# Side-chain preferences of a minibinder modelled against YvaP

A cysteine, set between a glutamate and a proline in a loop that joins two strands, is the most distinctive residue of the site examined here. The site belongs to YvaP, a putative HTH-type transcriptional regulator from the Terrabacteria group, and also takes in a neighboring helical surface.

Target sequence: MHPETHLCRRYQQAAHMLSKRWTSLIVKALLASPLHFNQIAEQLETISDRVLSERLKELITEGIIERKVYAECPVRIEYALTTKGKDLAPIIGEIERWSQRWIVLPTEEVPSADPLLLEEMNLCE

The starting design was a minibinder of 64 residues with two helices.

Starting sequence: NKLTPRQQYYLRQYLRLSEQFDALQRRRQAAQRRGDEEEDEALARQQMAIFYEMDRIYKKYLAQ

This is the structural model for those sequences.
Amino acid sequence: MHPETHLCRRYQQAAHMLSKRWTSLIVKALLASPLHFNQIAEQLETISDRVLSERLKELITEGIIERKVYAECPVRIEYALTTKGKDLAPIIGEIERWSQRWIVLPTEEVPSADPLLLEEMNLCE
Amino acid sequence: NKLTPRQQYYLRQYLRLSEQFDALQRRRQAAQRRGDEEEDEALARQQMAIFYEMDRIYKKYLAQ
């Protein structure tokens, strides 16, 4: 690493974690309230159950998310942000603010006959 | 609706594993404060193993 381009290790580790696909979207989904697995999957729409399960496991071991267990019938499990995870809220908010200013969605300017434009629409909801 | 005795047994096992997971998390935080990356990674692997077992117990015995 060049001295003039050196980034600190903590920043590199945070950037790596946040750059994994789905991570920021999962955190955003949980900012409002704890959710169970299917609720998270529904908000993200295109994530497979396998990928969601793996991302949740990683986020739990990183201390970003915790499982909440309710001894009901059947047993109910919710995922919630920890204090560490909630501290990501300002970062998520700035991503959202920046995206609203700079990202232009294809359907805002083009009819929905283009299949590629339709796929991009699903990613922003 | 009441849990069966079998479900109660596996819920107790699930919660015991959850306590072990939390204890490992506290040890990881201490390793991180010391900068001990090797210990932190070893504990993370143990946590992941516990998480997989918890998930197996939930899917097999508790989600129904």

All structures and outcomes were computed rather than measured, with each effect judged by comparing predicted interfaces. Every mutant carried one change in the binder and was compared with the reference, meaning the best design up to that point. The starting design served as the first reference and could not be placed reliably on the target.

## L62V

The first change replaced L62, near the end of the binder's second helix, with valine. With the reference's placement uncertain, the leucine had no known partners. The calculation disfavored the mutant, whose placement was also unresolved. Valine is shorter and branches next to the backbone, so a poorer shape or a lower tendency to form helix may have been responsible.

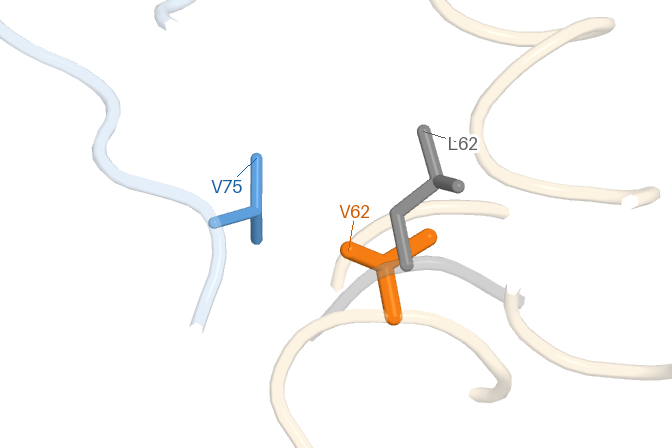
L62V near target V75, with the old side chain in gray, the new one in orange and target residues in blue. The close-ups each come from a single predicted structure, whose polar contacts are dashed; the description keeps to bonds found in a majority of the models.

## L11M

In the binder's first helix, L11, which had no assignable contacts, became methionine. This mutant was expected to be a weaker binder than the reference. It had no dependable position on the target either. Both residues are hydrophobic and similar in size, which suggested that the branched, less flexible shape of leucine mattered.

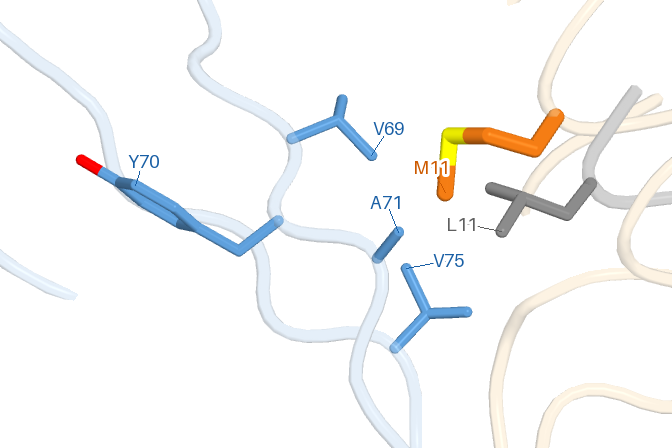
L11M with target residues V69, Y70, A71 and V75.

## Q47Y

Tyrosine was substituted for Q47 in the binder's second helix, where the glutamine's partners were unknown. The change was disfavored by the calculation. The complex remained poorly defined, and no contact explained why an aromatic ring fared worse than a flexible amide.

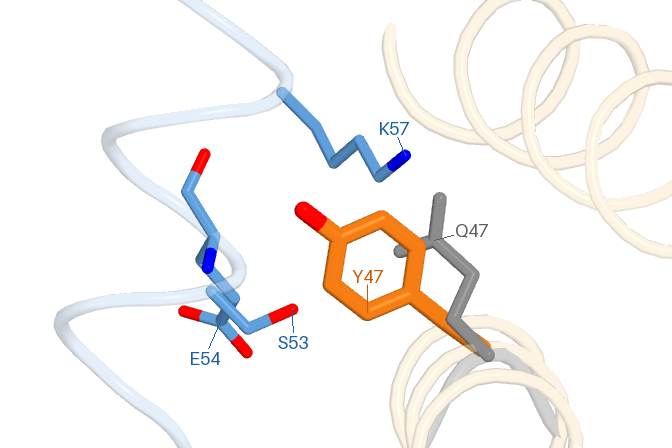
Q47Y with target S53, E54 and K57, the old binder being laid onto the new pose.

## L11A

Binder L11, still without defined partners, was next shortened to alanine. Weaker binding was expected, and the mutant's orientation stayed uncertain. Alanine suits helices well, so the loss of hydrophobic bulk seemed the likelier cause. Together with the methionine result, this implied that both size and shape counted here.

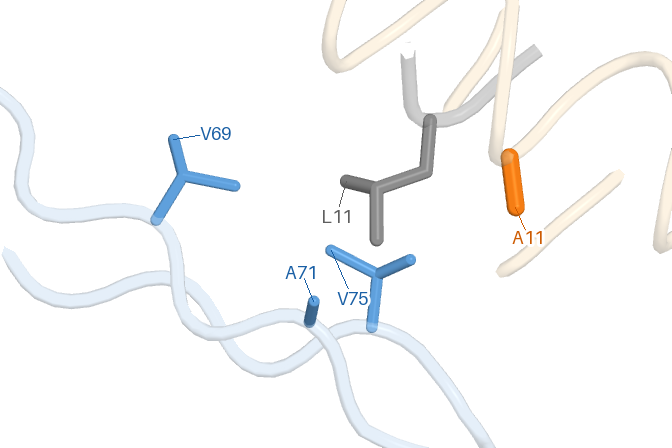
L11A beside target V69, A71 and V75.

## Y52F

Phenylalanine at binder position 52, in the second helix, removed the hydroxyl from a tyrosine whose contacts could not be established. The calculation had no clear preference, so the reference stood. No reliable complex emerged, and in this background the hydroxyl appeared dispensable.

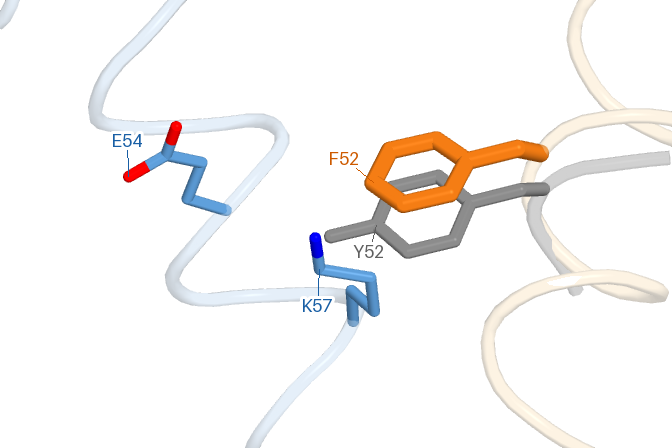
Y52F alongside target E54 and K57.

## Y52Q

The same tyrosine was exchanged for glutamine, which retained hydrogen-bonding ability but lacked the ring. The mutant was expected to bind about as well as the reference. Its contacts were likewise indeterminate, and nothing indicated a need for an aromatic residue.

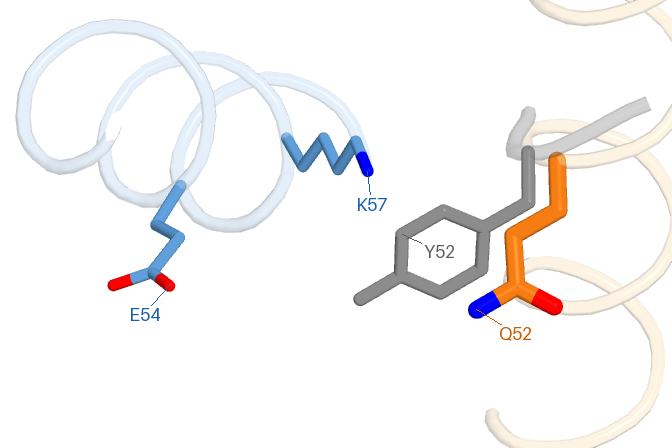
Y52Q with target E54 and K57 nearby.

## Y52W

Tryptophan then replaced binder Y52, enlarging the ring system. It was neither favored nor disfavored, and the binder again lacked a settled position. Three neutral replacements suggested a tolerant site, although comparisons among uncertain complexes could have concealed a preference.

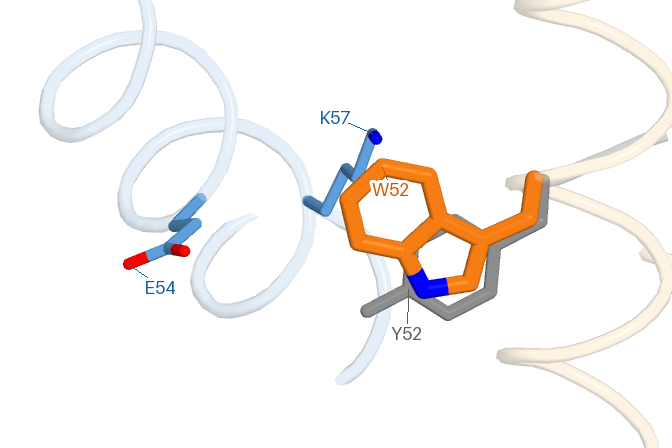
Y52W next to E54 and K57 of the target.

## L62I

Binder L62, its partners still undefined, was changed to its isomer isoleucine. The result was expected to be a weaker binder, and it yielded no trustworthy contacts. Because isoleucine matches leucine in size, lost bulk could not account for both this result and that of valine. The two replacements share a branch next to the backbone, which pointed to side-chain shape.

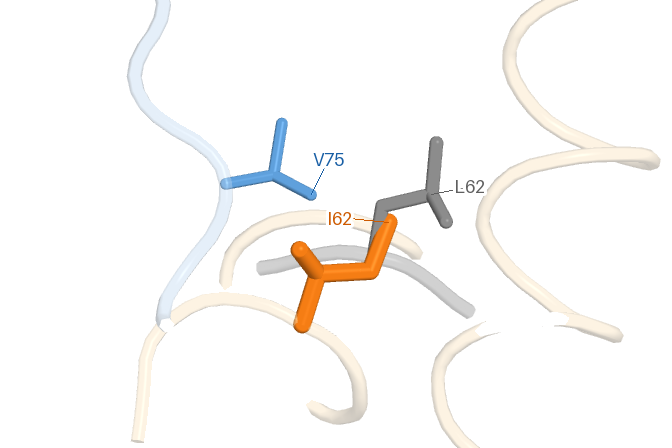
L62I close to target V75.

## Q64L

The binder's C-terminal residue, Q64, lay in a loop with no identifiable partners and was replaced by leucine. Predicted binding was essentially unchanged, and the complex stayed unresolved. Chain ends are often mobile, so the added hydrophobic group may have had nothing to settle against.

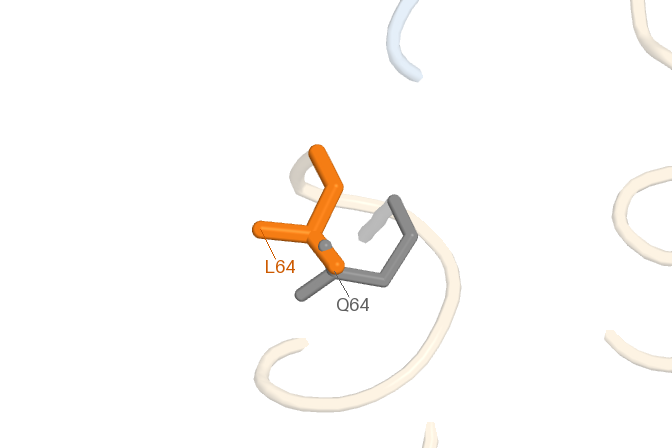
Q64L, with no target residue near enough to be drawn.

## N1I

At the binder's other end, the loop residue N1, also without known contacts, became isoleucine. The calculation rated the mutant level with the reference. Its placement remained doubtful, and added hydrophobicity seemed no more useful at this terminus than at the other.

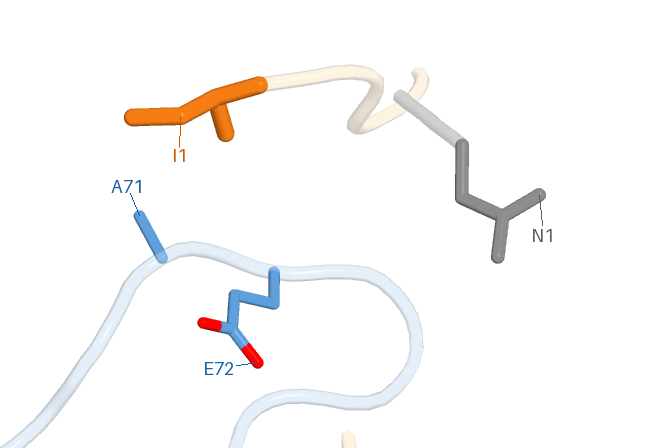
N1I near target A71 and E72, with the old binder superimposed on the new pose.

## A44K

Lysine replaced A44 in the binder's second helix, where no contacts could be assigned to the alanine. The calculation favored this mutant, and it became the reference. The binder now adopted a well-defined position, in which K44 formed a salt bridge with target E62. A long, positively charged side chain could reach a carboxylate that alanine had no means of engaging, and this pairing probably helped to locate the binder on the target helix.

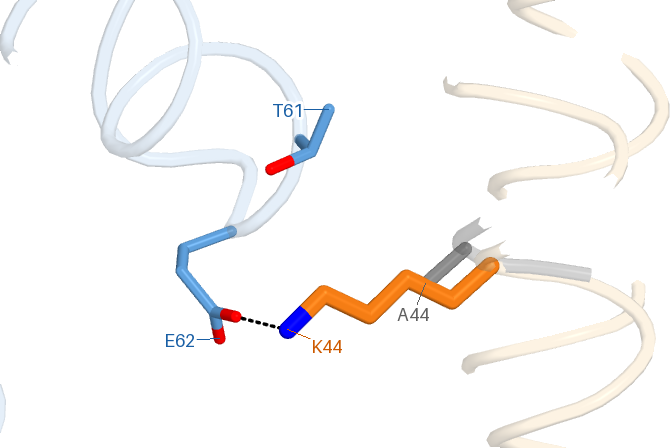
A44K with target residues T61 and E62.

## Y14R

With A44K carried forward, Y14 in the binder's first helix was changed to arginine. The tyrosine had rested against V69 on a target strand. The mutant was expected to be a far weaker binder, and it could no longer be positioned reliably. A broad aromatic ring is well suited to covering a valine, and a flexible, charged side chain presumably could not supply that support.

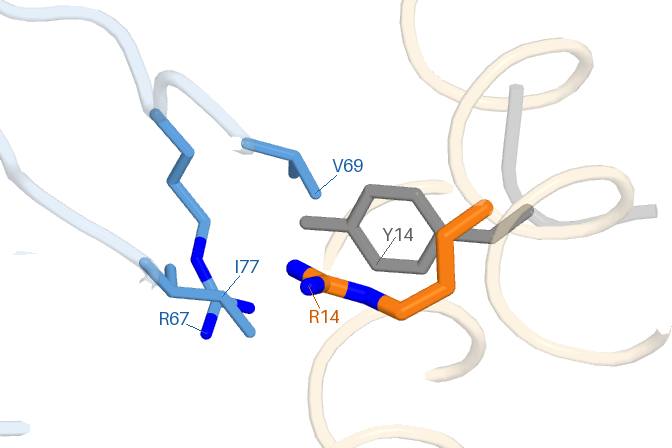
Y14R among target R67, V69 and I77.

## F51L

Binder F51, in the second helix, lay against target K57, I60 and R67 and was replaced by leucine. The change was strongly favored by the calculation, making A44K/F51L the reference.

The leucine kept the contacts with target K57 and I60 but not the one with R67. Elsewhere, binder Y14 gained packing against target I77, and binder Q25 formed a hydrogen bond to the backbone of target T61. The smaller side chain may have let both helices seat more closely. Binder K44 also came near target K20, but any repulsion between these like charges was apparently outweighed.

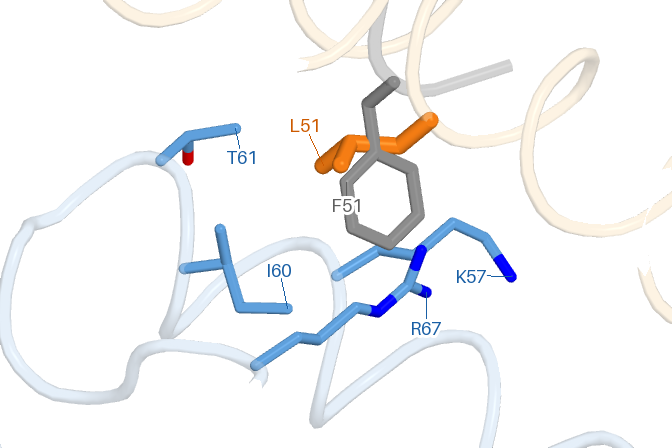
F51L surrounded by target K57, I60, T61 and R67.

## F21N

In the new reference, F21 of the binder's first helix covered target I60 and T61. When it was changed to asparagine, binding was expected to stay about the same, and the reference was retained. The asparagine only grazed target I60, but binder L15 now met target V69 and binder Q47 met target T61. These additions may have offset the loss of the ring.

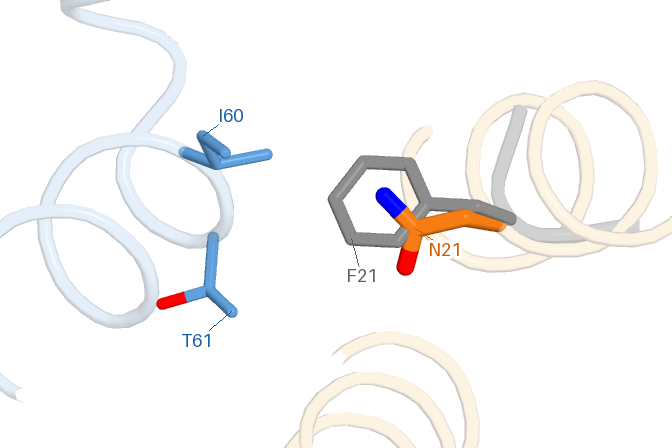
F21N opposite target I60 and T61.

## E37D

E37 in the binder's second helix, which formed a salt bridge with target R9, was shortened to aspartate. The calculation favored neither version. Aspartate made the same bridge, suggesting that the pairing could accommodate an acid shorter by one carbon.

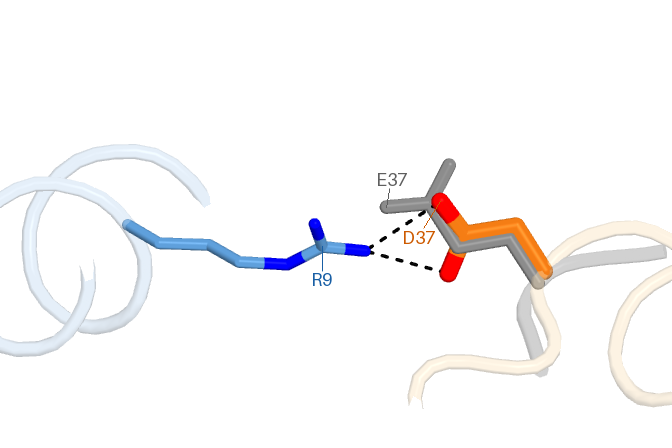
E37D together with target R9.

## Q32R

Arginine was introduced in place of Q32, a residue of the binder's first helix that made no persistent contact with the target. The mutant was expected to be a comparable binder. The arginine found no lasting partner either, which probably explained why the extra charge mattered little.

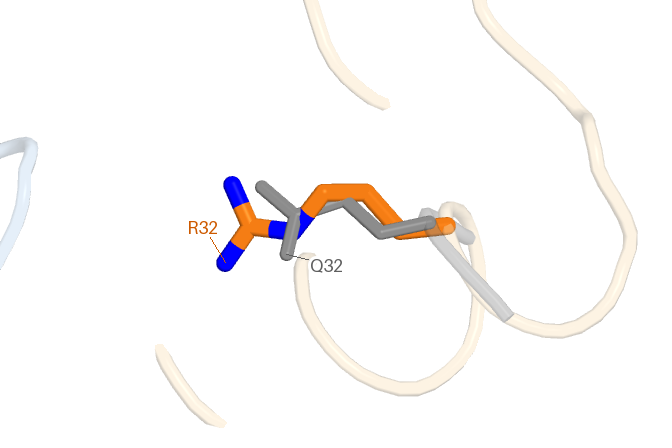
Q32R, without any target residue close enough to show.

## M48F

M48 in the binder's second helix leaned on target K57 and T61 and was changed to phenylalanine. The calculation was indifferent to the exchange, so methionine stayed. The ring preserved both contacts and also reached target E58. Touching an acidic residue may offer a nonpolar ring little benefit, and either hydrophobic side chain seemed adequate.

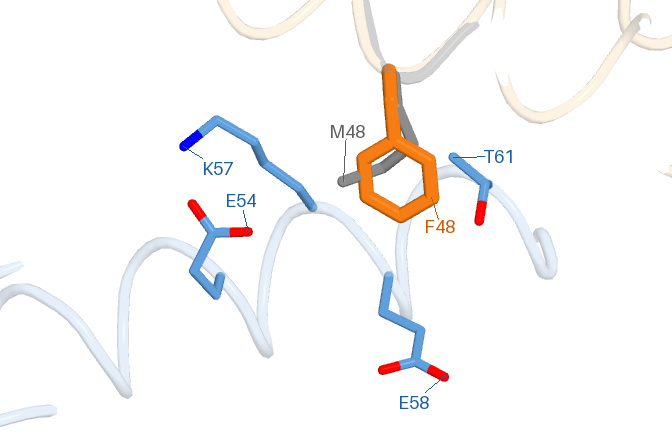
M48F facing target E54, K57, E58 and T61.

## L62W

Tryptophan replaced binder L62, which in this reference nestled against target V75 and shared a backbone-to-backbone hydrogen bond with it. The mutant was disfavored by the calculation. Tryptophan still touched target V75, but the backbone bond disappeared, and binder Y58 lost both its packing against that valine and its hydrogen bond to the valine's backbone. The large ring probably disturbed the fit between the helix end and the target loop. As with valine and isoleucine, hydrophobic character alone appeared unable to stand in for the shape of leucine.

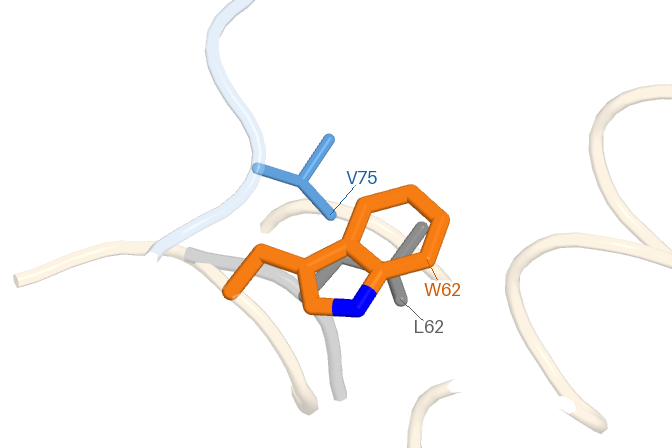
L62W adjacent to target V75.

## The A44K/F51L design and the preferences of the site

The best design overall carried A44K/F51L. It had a confidently predicted interface and was expected to be a far stronger binder than the starting design.

Final sequence: NKLTPRQQYYLRQYLRLSEQFDALQRRRQAAQRRGDEEEDEALKRQQMAILYEMDRIYKKYLAQ

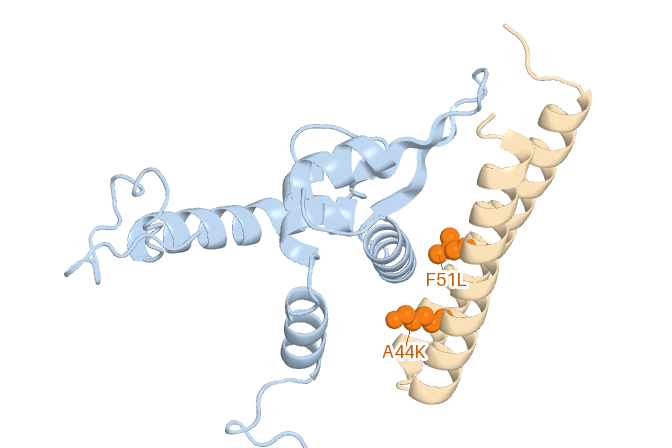
The whole final complex, with the target in pale blue, the binder in pale orange and the side chains changed by A44K/F51L as orange spheres.

Against the target's helical surface, the predictions favored lysine at binder position 44, paired with target E62, and leucine over phenylalanine at position 51, beside target K57 and I60. Against the strands and loop, they favored keeping the aromatic binder Y14, which covered target V69 and I77 and hydrogen-bonded to target R67. Leucine was preferred at binder position 11, which lay against target A71 in the final complex, and at position 62, which joined binder Y58 in holding target V75 through packing and hydrogen bonds to its backbone.

Other contacts were modelled but never varied. Binder L3 lay along target A71, C73 and V75, binder Q25 and R28 hydrogen-bonded to the backbone of target T61, and binder D55 formed salt bridges with target K57 and R67. The calculation allowed latitude at several binder positions, accepting phenylalanine or asparagine at 21, either acid at 37 and methionine or phenylalanine at 48. Position 32 accepted arginine, while position 52 and the termini appeared tolerant but were varied only when the binder's placement was uncertain, as it also was when tyrosine at 47 was disfavored.

The predictions argued most strongly against arginine at binder position 14, and also against methionine or alanine at 11 and valine, isoleucine or tryptophan at 62. Overall, they favored a binder with hydrophobic side chains closely matched in size and shape to the site, supported by a positive charge within reach of target E62.